The target is a secreted protein, or possibly one domain of it: MTEDGVPGVGVAVHDSGSGRVGLVASHRSPHVLLRPLDGGREWEADPGHLRPLSRAEFLSAQLAEVNARSRHPRPC

The starting antibody Fv, numbered sequentially along each chain: VH: EVQLVESGGGLVQPGGSLRLSCAASGFTFSSYDMSWVRQAPGKGLEWVANIDSSGSHIYYLDSLKGRFTISRDNAKNSLYLQMNSLRAEDTAVYYCAREEPHISFVFDPWGQGTLVTVSS VL: DIQMTQSPSSLSASVGDRVTITCRASQGILSFLAWYQQKPGKAPKLLLYAASNLQSGVPSRFSGSGSGTDFTLTISSLQPEDFATYYCQQSYSATITFGQGTKVEIK

A model of the two together, with the target as the first chain:
């Protein structure tokens, strides 16, 4: 967490604005760039909508992503 | 001041049991996830188990499942580790650790540890 | 399980030196990497989390970088209080693992 309460780069967060989980990719005031756990496209988020994930939330999100890949592998 | 104080370590024979306690003060214990981490003498750190703030989610090092049980009593600000069927390789200093409030499984602070020695 | 390998296992350095310690994960862990400092007879102390974020109260001479599998802890100008053992730790998987440690000694 930075001094202004914005989660630091690399921290896993829930974005209430989009309903998505992601990693903080960079701080681009007044927004934060987030990256999906699966490595897809980044999106802009309002820092006021971000909260760091609990361990249980992170593991659940990670497991859901792994299971989705097992059923629907990405094309080459 | 945030403090974590472990107790309950000592000398125990193989096959024996021991219950470790960790007394927490200086923070709202019921709001934090907690872990046990151990360190064999002269060796590195090994994570043992984690329990979330409500006690609803528990994770163990796979090799310790079935022998070790983590629990907490939020009314007493206390974390516990029940260790059964102890073996010589369980000899270590056992640390109680609080998870960083904004990052799970990243630990700050740690207690000073309690020594468990498993020896004939 | 994800194996964490630190390099070097030990090093000798003088006050004022730039010190670099590396940590390699056996598989990708994104940025879920922390660094700890431990002095003899003491509990570990958190230095950095999420690869590059400095924990509150930690001097700015400590910095971290990396993502994926390769990570670096740098001490820009070694101080007498920095002689200790340093551990990396991944928090990507449900099973937490630490590196074997890097001992930093006075030359």
């Amino acid at each position: 967490m930075t001094e202004d309460g914005v989660p630091g780069v690399g921290v896993a967060v829930h974005d209430s604005g989009s309903g998505r989980v992601g990693l903080v990719a960079s701080h681009r005031s007044p927004h934060v760039l987030l990256r999906p756990l699966d490595g897809g496209r980044e999106w802009e988020a309002d820092p006021g909508h971000l909260r760091p994930l609990s361990r249980a939330e992170f593991l659940s999100a990670q497991l859901a992503e792994v299971n989705a890949r097992s059923r629907h592998p990405r094309p080459c | 001041e945030v403090q974590l104080v472990e107790s309950g370590g000592g000398l125990v024979q193989p096959g024996g049991s021991l219950r470790l306690s960790c007394a927490a003060s200086g923070f709202t214990f019921s709001s934090y996830d907690m872990s046990w981490v151990r360190q064999a003498p002269g060796k590195g750190l090994e994570w043992v188990a984690n329990i979330d703030s409500s006690g609803s989610h528990i994770y163990y090092l796979d090799s310790l499942k079935g022998r070790f049980t983590i629990s907490r009593d939020n009314a007493k600000n206390s974390l516990y580790l029940q260790m059964n069927s102890l073996r010589a390789e369980d000899t270590a200093v056992y640390y109680c650790a609080r998870e960083e409030p904004h990052i799970s499984f990243v630990f700050d602070p740690w207690g000073q540890g309690t020594l468990v020695t498993v020896s004939s | 399980d994800i194996q964490m390998t630190q390099s070097p296992s030990s090093l000798s350095a003088s006050v004022g030196d730039r010190v670099t310690i590396t940590c390699r994960a056996s598989q990708g862990i994104l940025s879920f990497l922390a660094w700890y400092q431990q002095k003899p007879g003491k509990a570990p102390k958190l230095l950095l989390y999420a690869a590059s974020n400095l924990q509150s109260g930690v001097p700015s001479r400590f910095s971290g970088s990396g993502s994926g599998t390769d990570f670096t802890l740098t001490i820009s100008s070694l101080q007498p209080e920095d002689f200790a053992t340093y551990y990396c730790q991944q928090s990507y998987s449900a099973t937490i693992t630490f590196g074997q440690g890097t001992k930093v000694e006075i030359k």

All structures and effects described here come from a computational model and remain unverified by experiment.

## Mutant 1

VL p.Leu30Val/p.Tyr49Glu/p.Asn53Asp replaces a leucine resting against target Leu23 and two residues that hydrogen-bond to the target backbone, Tyr49 at Met1 and Asn53 at Val9. If these changes are applied, predicted binding drops sharply. The model cannot place this mutant reliably. Carboxylates cannot donate hydrogen bonds to backbone carbonyls, which may be part of the problem.

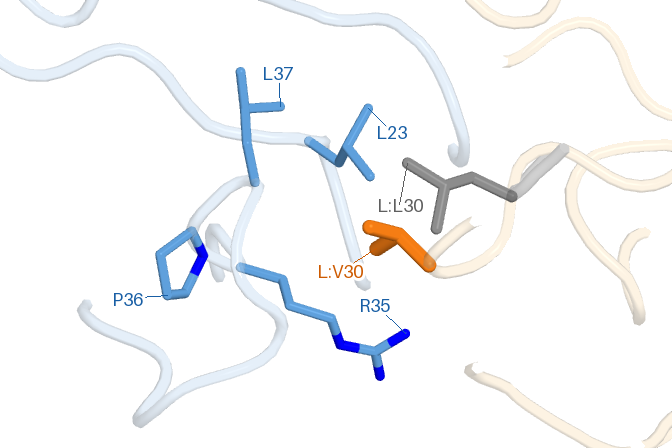
VL p.Leu30Val near target Leu23 and Leu37, with the old side chain gray, the new one orange and target residues blue. In every panel, a dashed line is a polar contact in that particular model; the description keeps to bonds found in a majority of the models.

## Mutant 2

VH p.Phe105Lys/VL p.Ser91Val alters two partners of target Arg55: the phenylalanine packs against it, and the serine's backbone hydrogen-bonds to it. All told, this mutant is predicted to bind far more weakly. No dependable pose emerges, but a lysine beside an arginine plausibly brings charge repulsion.

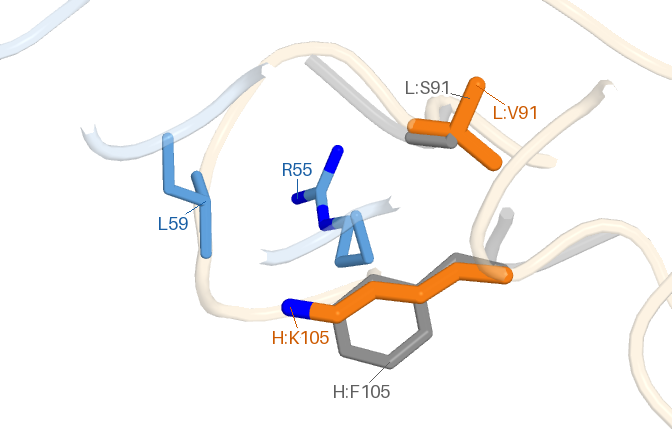
VH p.Phe105Lys/VL p.Ser91Val overlaid on the parent pose, near target Arg55 and Leu59.

## Mutant 3

VH p.Tyr59Thr/VL p.Ala50Phe/VL p.Ser93Leu changes residues that contact target Leu59, Gly10 and Arg55, respectively. The predicted effect is a severe impairment. The new contacts are uncertain. Alanine against glycine suggests a close approach to the target backbone, with little room for a phenyl ring.

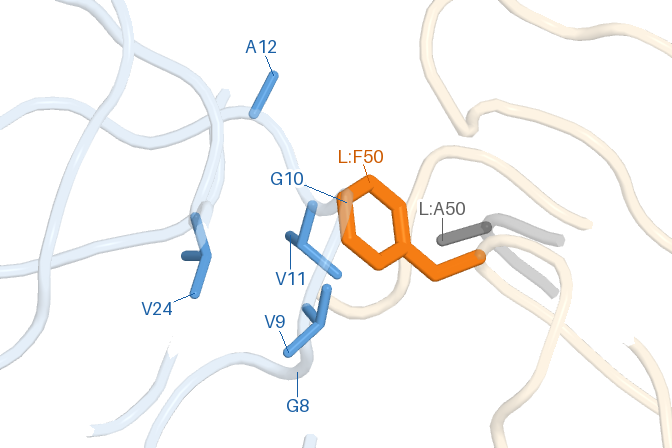
VL p.Ala50Phe overlaid on the parent pose, near target Val9, Gly10 and Val11.

## Mutant 4

VH p.Glu99Asp/VL p.Phe32Val shortens a glutamate with no steady target contact and removes a ring lying against target Ala12, Leu23 and Phe58. Taken as a pair, the changes appear to favor binding in the model, and this mutant becomes the parent sequence.

VH Asp99 only grazes target Arg55, while VL Val32 retains just target Phe58. Elsewhere, VH Phe105 gains packing against target Ser54 and Phe58, the VL Ala94 backbone bonds to target Arg55, and VH Ser104 stops packing against that arginine. The smaller valine may let the target helix settle against VH Phe105, although neither change is tested alone.

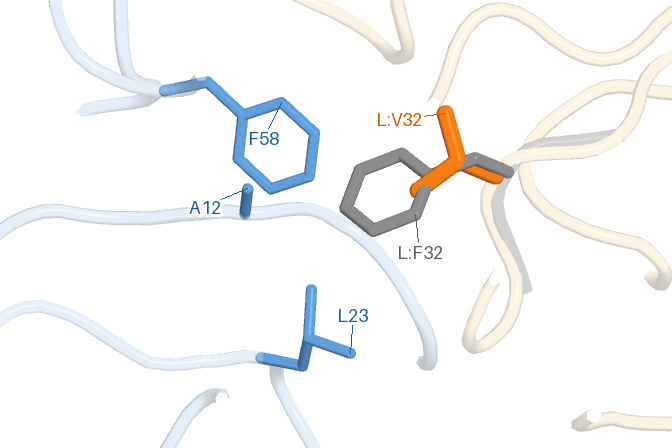
VL p.Phe32Val with target Ala12, Leu23 and Phe58.

## Mutant 5

VH p.Ser53Pro/p.Glu100Ser changes two residues without lasting target contacts. Introducing them leaves predicted affinity about the same, and they are not kept. Neither new residue engages the target, which probably explains the indifference, although VH His102 loses its packing against target Pro52.

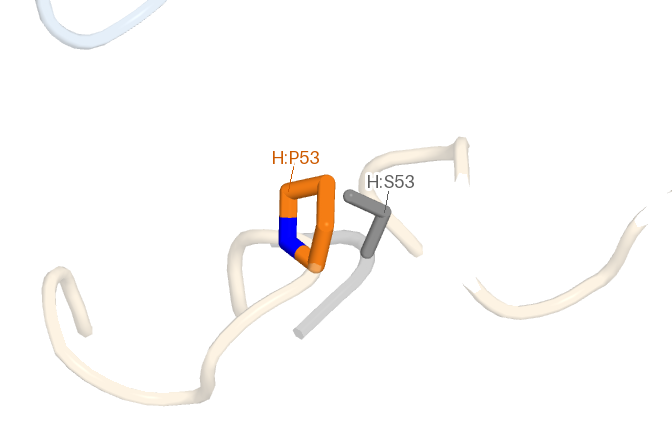
VH p.Ser53Pro, with no target residue close enough to draw.

## Mutant 6

VH p.Ile103Leu/VL p.Ala50Arg/VL p.Tyr92Met replaces an isoleucine brushing target Val11, the alanine on target Gly10, and a tyrosine packed against target Phe58 and Gln62. If all three are applied, modelled binding falls steeply. There is no trustworthy pose to inspect. Crowding at VL position 50 is again a suspect, as is the missing tyrosine ring.

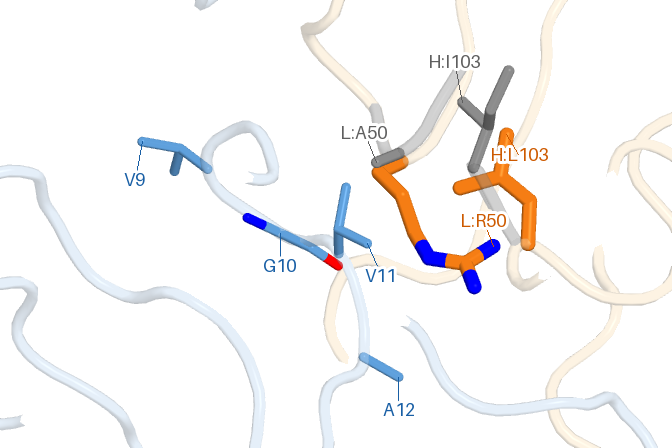
VL p.Ala50Arg/VH p.Ile103Leu overlaid on the parent pose, beside target Val9 through Ala12.

## Mutant 7

VH p.Tyr59Gly/VL p.Tyr92Leu removes two rings from the target helix, the first at Leu59 and the second at Phe58 and Gln62. Overall, the mutant is expected to bind much more weakly. The model finds no convincing placement, perhaps because glycine and leucine cannot replace that broad aromatic surface.

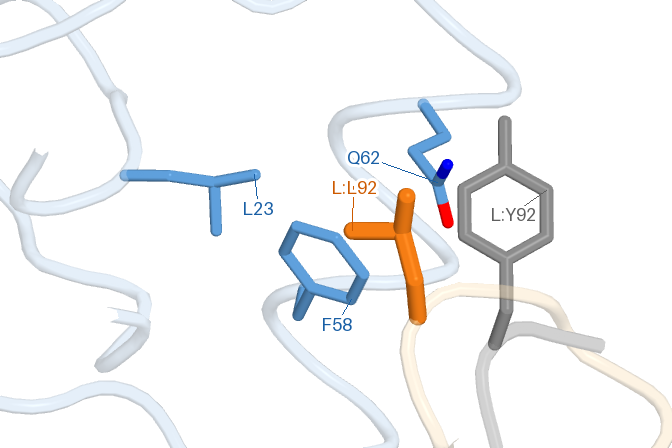
VL p.Tyr92Leu with target Leu23, Phe58 and Gln62.

## Mutant 8

In VH p.Pro101Asp/VH p.Phe105Leu/VL p.Ala94Leu, the outgoing proline skims target Leu53, the phenylalanine spans target Ala12, Leu53, Ser54, Arg55 and Phe58, and the alanine contacts target Arg55 and Leu59. The computed verdict is a large impairment. The pose is unresolved, but leucine may be too small to stand in for the ring and too large for the alanine's space.

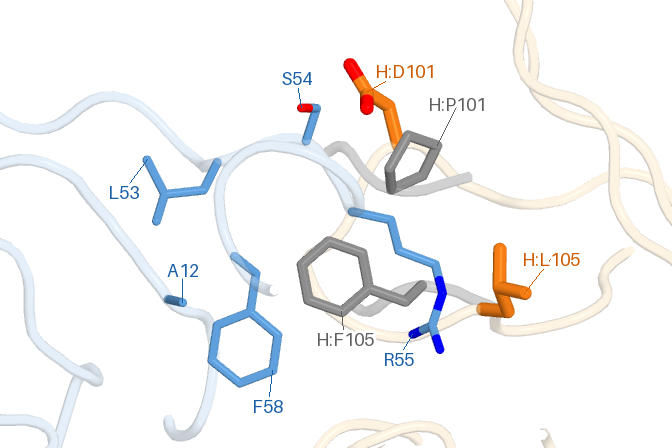
VH p.Pro101Asp/p.Phe105Leu near target Leu53, Arg55 and Phe58.

## Mutant 9

VL p.Tyr49Phe/p.Ala50Val removes the hydroxyl from a tyrosine now lightly touching target Met1 and Val11, and enlarges the alanine on target Gly10. Taken together, these changes appear to strongly disfavor modelled binding. No reliable complex results. Valine, phenylalanine and arginine at VL position 50 all accompany large losses, suggesting a tight size limit, though each comes with other changes.

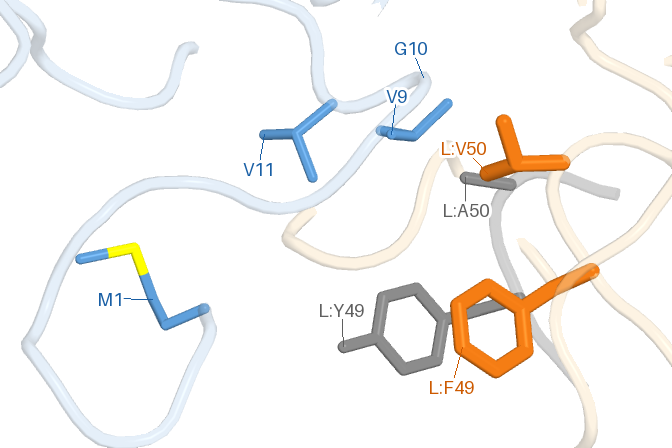
VL p.Tyr49Phe/p.Ala50Val near target Met1, Gly10 and Val11.

## Mutant 10

VL p.Asn53Leu/p.Tyr92Leu replaces the asparagine bonded to the target Val9 backbone and the tyrosine against target Phe58 and Gln62. Introducing both greatly lowers predicted affinity.

VL Leu53 packs against target Val9, but its side chain cannot hydrogen-bond. VL Leu92 keeps target Phe58 and its backbone bond to target Gln62, but no longer packs against the glutamine. Contacts made by VL Val32, Ala50 and Ala94 also disappear, suggesting a general loosening of the light chain's grip.

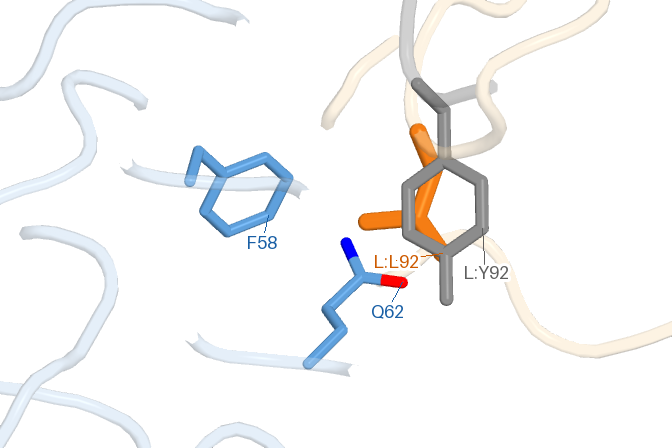
VL p.Tyr92Leu beside target Phe58 and Gln62.

## Mutant 11

VH p.Tyr59Glu/VL p.Ser93Arg replaces the ring on target Leu59 and a serine whose backbone bonds to target Arg55. If this pair is applied, binding is predicted to go down.

VL Arg93 preserves that bond and adds one to target Gln62, and VL Leu30 reaches target Leu37. However, VH Glu59 makes no steady contact, and VL Ala94 also leaves target Leu59. Uncovering this hydrophobic side chain probably costs more than the new contacts return.

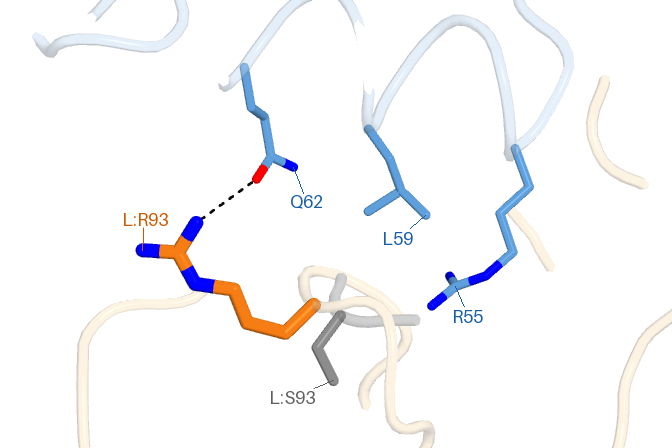
VL p.Ser93Arg with target Arg55, Leu59 and Gln62.

## Mutant 12

VH p.Ile103Leu/VL p.Tyr92Arg changes the isoleucine grazing target Val11 and the tyrosine on target Phe58 and Gln62. All told, the mutant is predicted to bind much like the parent sequence, which is retained.

VH Leu103 has no stable contact. VL Arg92 reproduces the tyrosine's packing and backbone bond and adds a hydrogen bond to target Gln62. Its long, polar-tipped side chain may supply what leucine lacks here.

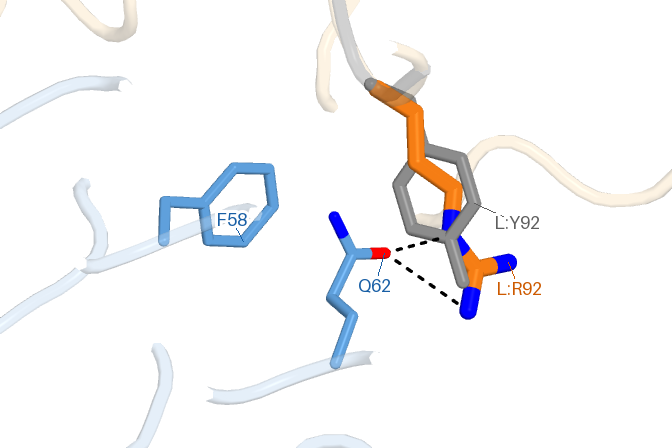
VL p.Tyr92Arg beside target Phe58 and Gln62.

## Mutant 13

VH p.Asp33Gln/VL p.Ser93Trp alters two neighbors of target Arg55, an aspartate in marginal contact and the backbone-bonded serine. On its own, this pair appears to strongly disfavor computed binding.

VH Gln33 only brushes target Ser54 and Arg55. VL Trp93 keeps the backbone bond and packs against target Gln62, while VL Val32 trades target Phe58 for Leu23. Added bulk or lost negative charge may matter, but the contacts do not explain so large a drop.

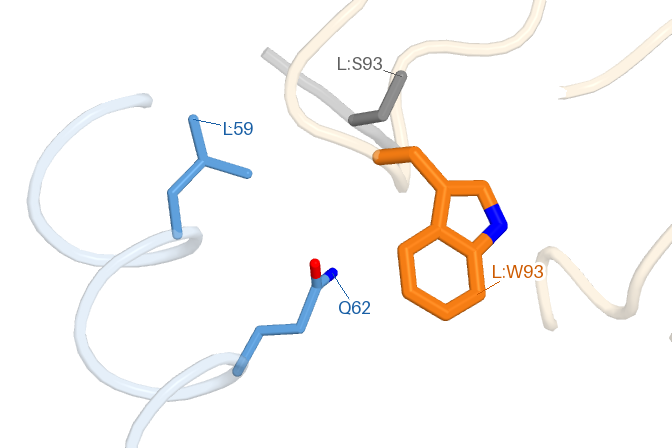
VL p.Ser93Trp near target Leu59 and Gln62.

## Mutant 14

VH p.Ser53Pro/p.Gly55Ser/p.Ile103Leu changes two residues without steady contacts and the isoleucine skimming target Val11. Introducing them raises predicted affinity, and all three enter the parent sequence.

VH Pro53 and Ser55 still do not engage the target, and VH Leu103 just reaches target Met1. Meanwhile, target Arg55 gains a salt bridge with VH Asp99 and loses its bond to VL Ala94. An indirect effect on loop shape is plausible. Only VH p.Gly55Ser is absent from the earlier neutral mutants, but the combination could equally be responsible.

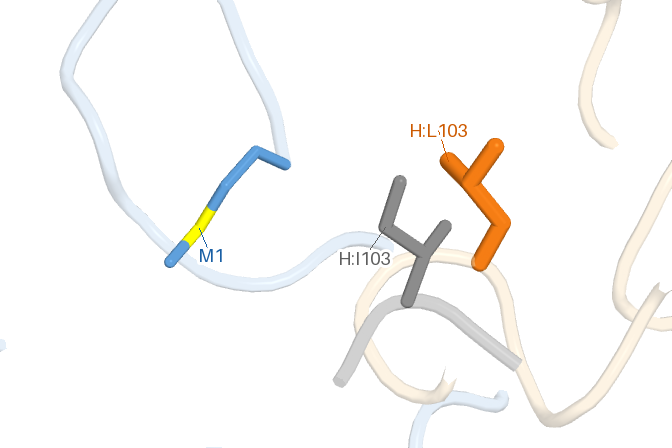
VH p.Ile103Leu near target Met1.

## Mutant 15

VH p.Pro101Asn/p.Val106Ala replaces a proline loosely touching target Val11, Pro52 and Leu53, and a valine with no persistent contact. The model's verdict is a probable improvement, so both changes join the parent sequence.

VH Asn101 packs against target Leu53 and hydrogen-bonds to its backbone, while VH Phe105 gives up that leucine. VH Ala106 makes no steady contact. An amide suits exposed loop backbone, making the asparagine the likelier contributor, though the alanine may help indirectly.

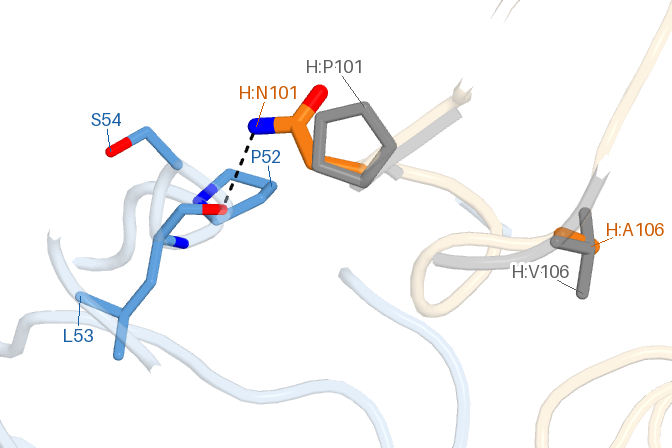
VH p.Pro101Asn/p.Val106Ala with target Pro52, Leu53 and Ser54.

## Mutant 16

VH p.Asn101Trp/VH p.Phe105Glu/VL p.Ser31Leu replaces the asparagine at target Leu53, the ring against target Ser54, Arg55 and Phe58, and a serine grazing target Gly10. If these changes are applied, expected binding falls sharply.

The pose shifts. VH Trp101 keeps the backbone bond and takes over the ring's partners, VH Glu105 bonds to the target Ala12 backbone, and VL Leu31 makes only glancing contacts. New bonds form elsewhere, but the VH Asp99 salt bridge and the packing of VL Val32 and Ala50 vanish. The new arrangement seems a poor substitute for those central contacts.

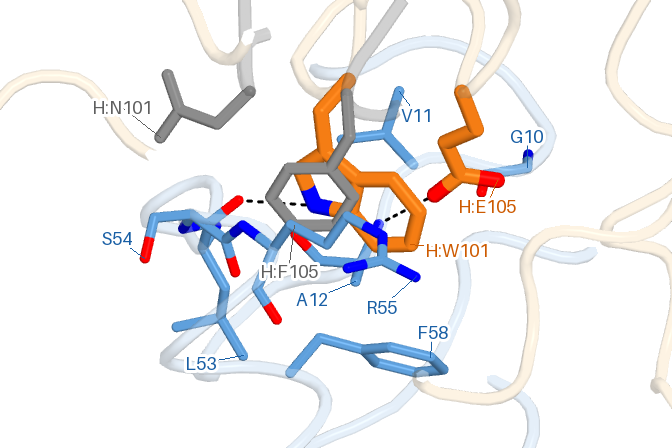
VH p.Asn101Trp/p.Phe105Glu near target Ala12, Leu53, Arg55 and Phe58.

## Mutant 17

VH p.Asp33Gln/VL p.Leu30Trp/VL p.Tyr92Asn changes the aspartate near target Arg55, the leucine on target Leu23, and the tyrosine on target Phe58 and Gln62. All told, predicted binding is about the same, and the parent sequence stays.

VH Gln33 packs against target Arg55 and bonds to its backbone, and VL Trp30 covers target Leu23 and Leu37. VL Asn92 hydrogen-bonds to target Gln62 but lacks the ring's packing, and VH Asn101 loses its bond to target Leu53. Gains and losses may simply cancel.

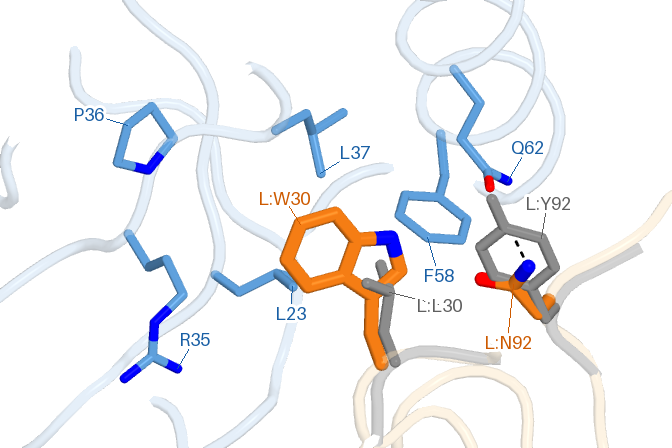
VL p.Leu30Trp/p.Tyr92Asn with target Leu23, Leu37, Phe58 and Gln62.

## What the predictions favor

The best design is mutant 15, predicted to bind far better than the start. It carries VH p.Ser53Pro/p.Gly55Ser/p.Glu99Asp/p.Pro101Asn/p.Ile103Leu/p.Val106Ala and VL p.Phe32Val.

Its sequence: VH: EVQLVESGGGLVQPGGSLRLSCAASGFTFSSYDMSWVRQAPGKGLEWVANIDPSSSHIYYLDSLKGRFTISRDNAKNSLYLQMNSLRAEDTAVYYCARDENHLSFAFDPWGQGTLVTVSS VL: DIQMTQSPSSLSASVGDRVTITCRASQGILSVLAWYQQKPGKAPKLLLYAASNLQSGVPSRFSGSGSGTDFTLTISSLQPEDFATYYCQQSYSATITFGQGTKVEIK

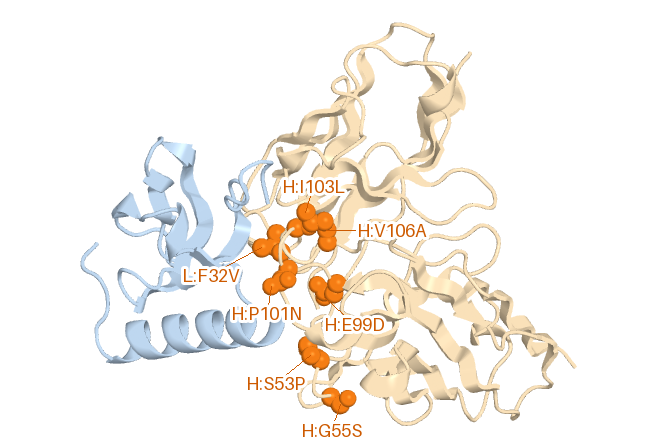
The final complex, with the target pale blue, the binder pale orange and side chains that differ from the start shown as orange spheres.

The predictions favor a binder that surrounds the target helix from Arg55 to Gln62. Target Arg55 takes a salt bridge from VH Asp99, packing from the aromatic VH Phe105 and from VL Ile96, and hydrogen bonds from the backbones of VL Ser91 and Ser93. Target Phe58 and Leu59 call for hydrophobic cover, supplied by VH Tyr59 and Phe105, VL Tyr92, and the compact VL Val32 and Ala94. VL position 92 also appears to tolerate arginine or asparagine, both of which hydrogen-bond to target Gln62.

Beside the helix, the model favors asparagines at VH 101 and VL 53, bonding to the target backbone at Leu53 and Val9, respectively. It also favors a small residue at VL 50 against target Gly10 and a hydrophobic one at VL 30 against target Leu23, while VH His102 holds target Met1 and Pro52.

Because every mutant combines changes, the things to avoid are inferences: enlarging VL Ala50 or Ser93, removing the rings at VH 59 or 105, placing leucine or methionine at VL 92, and giving up the amide at VL 53.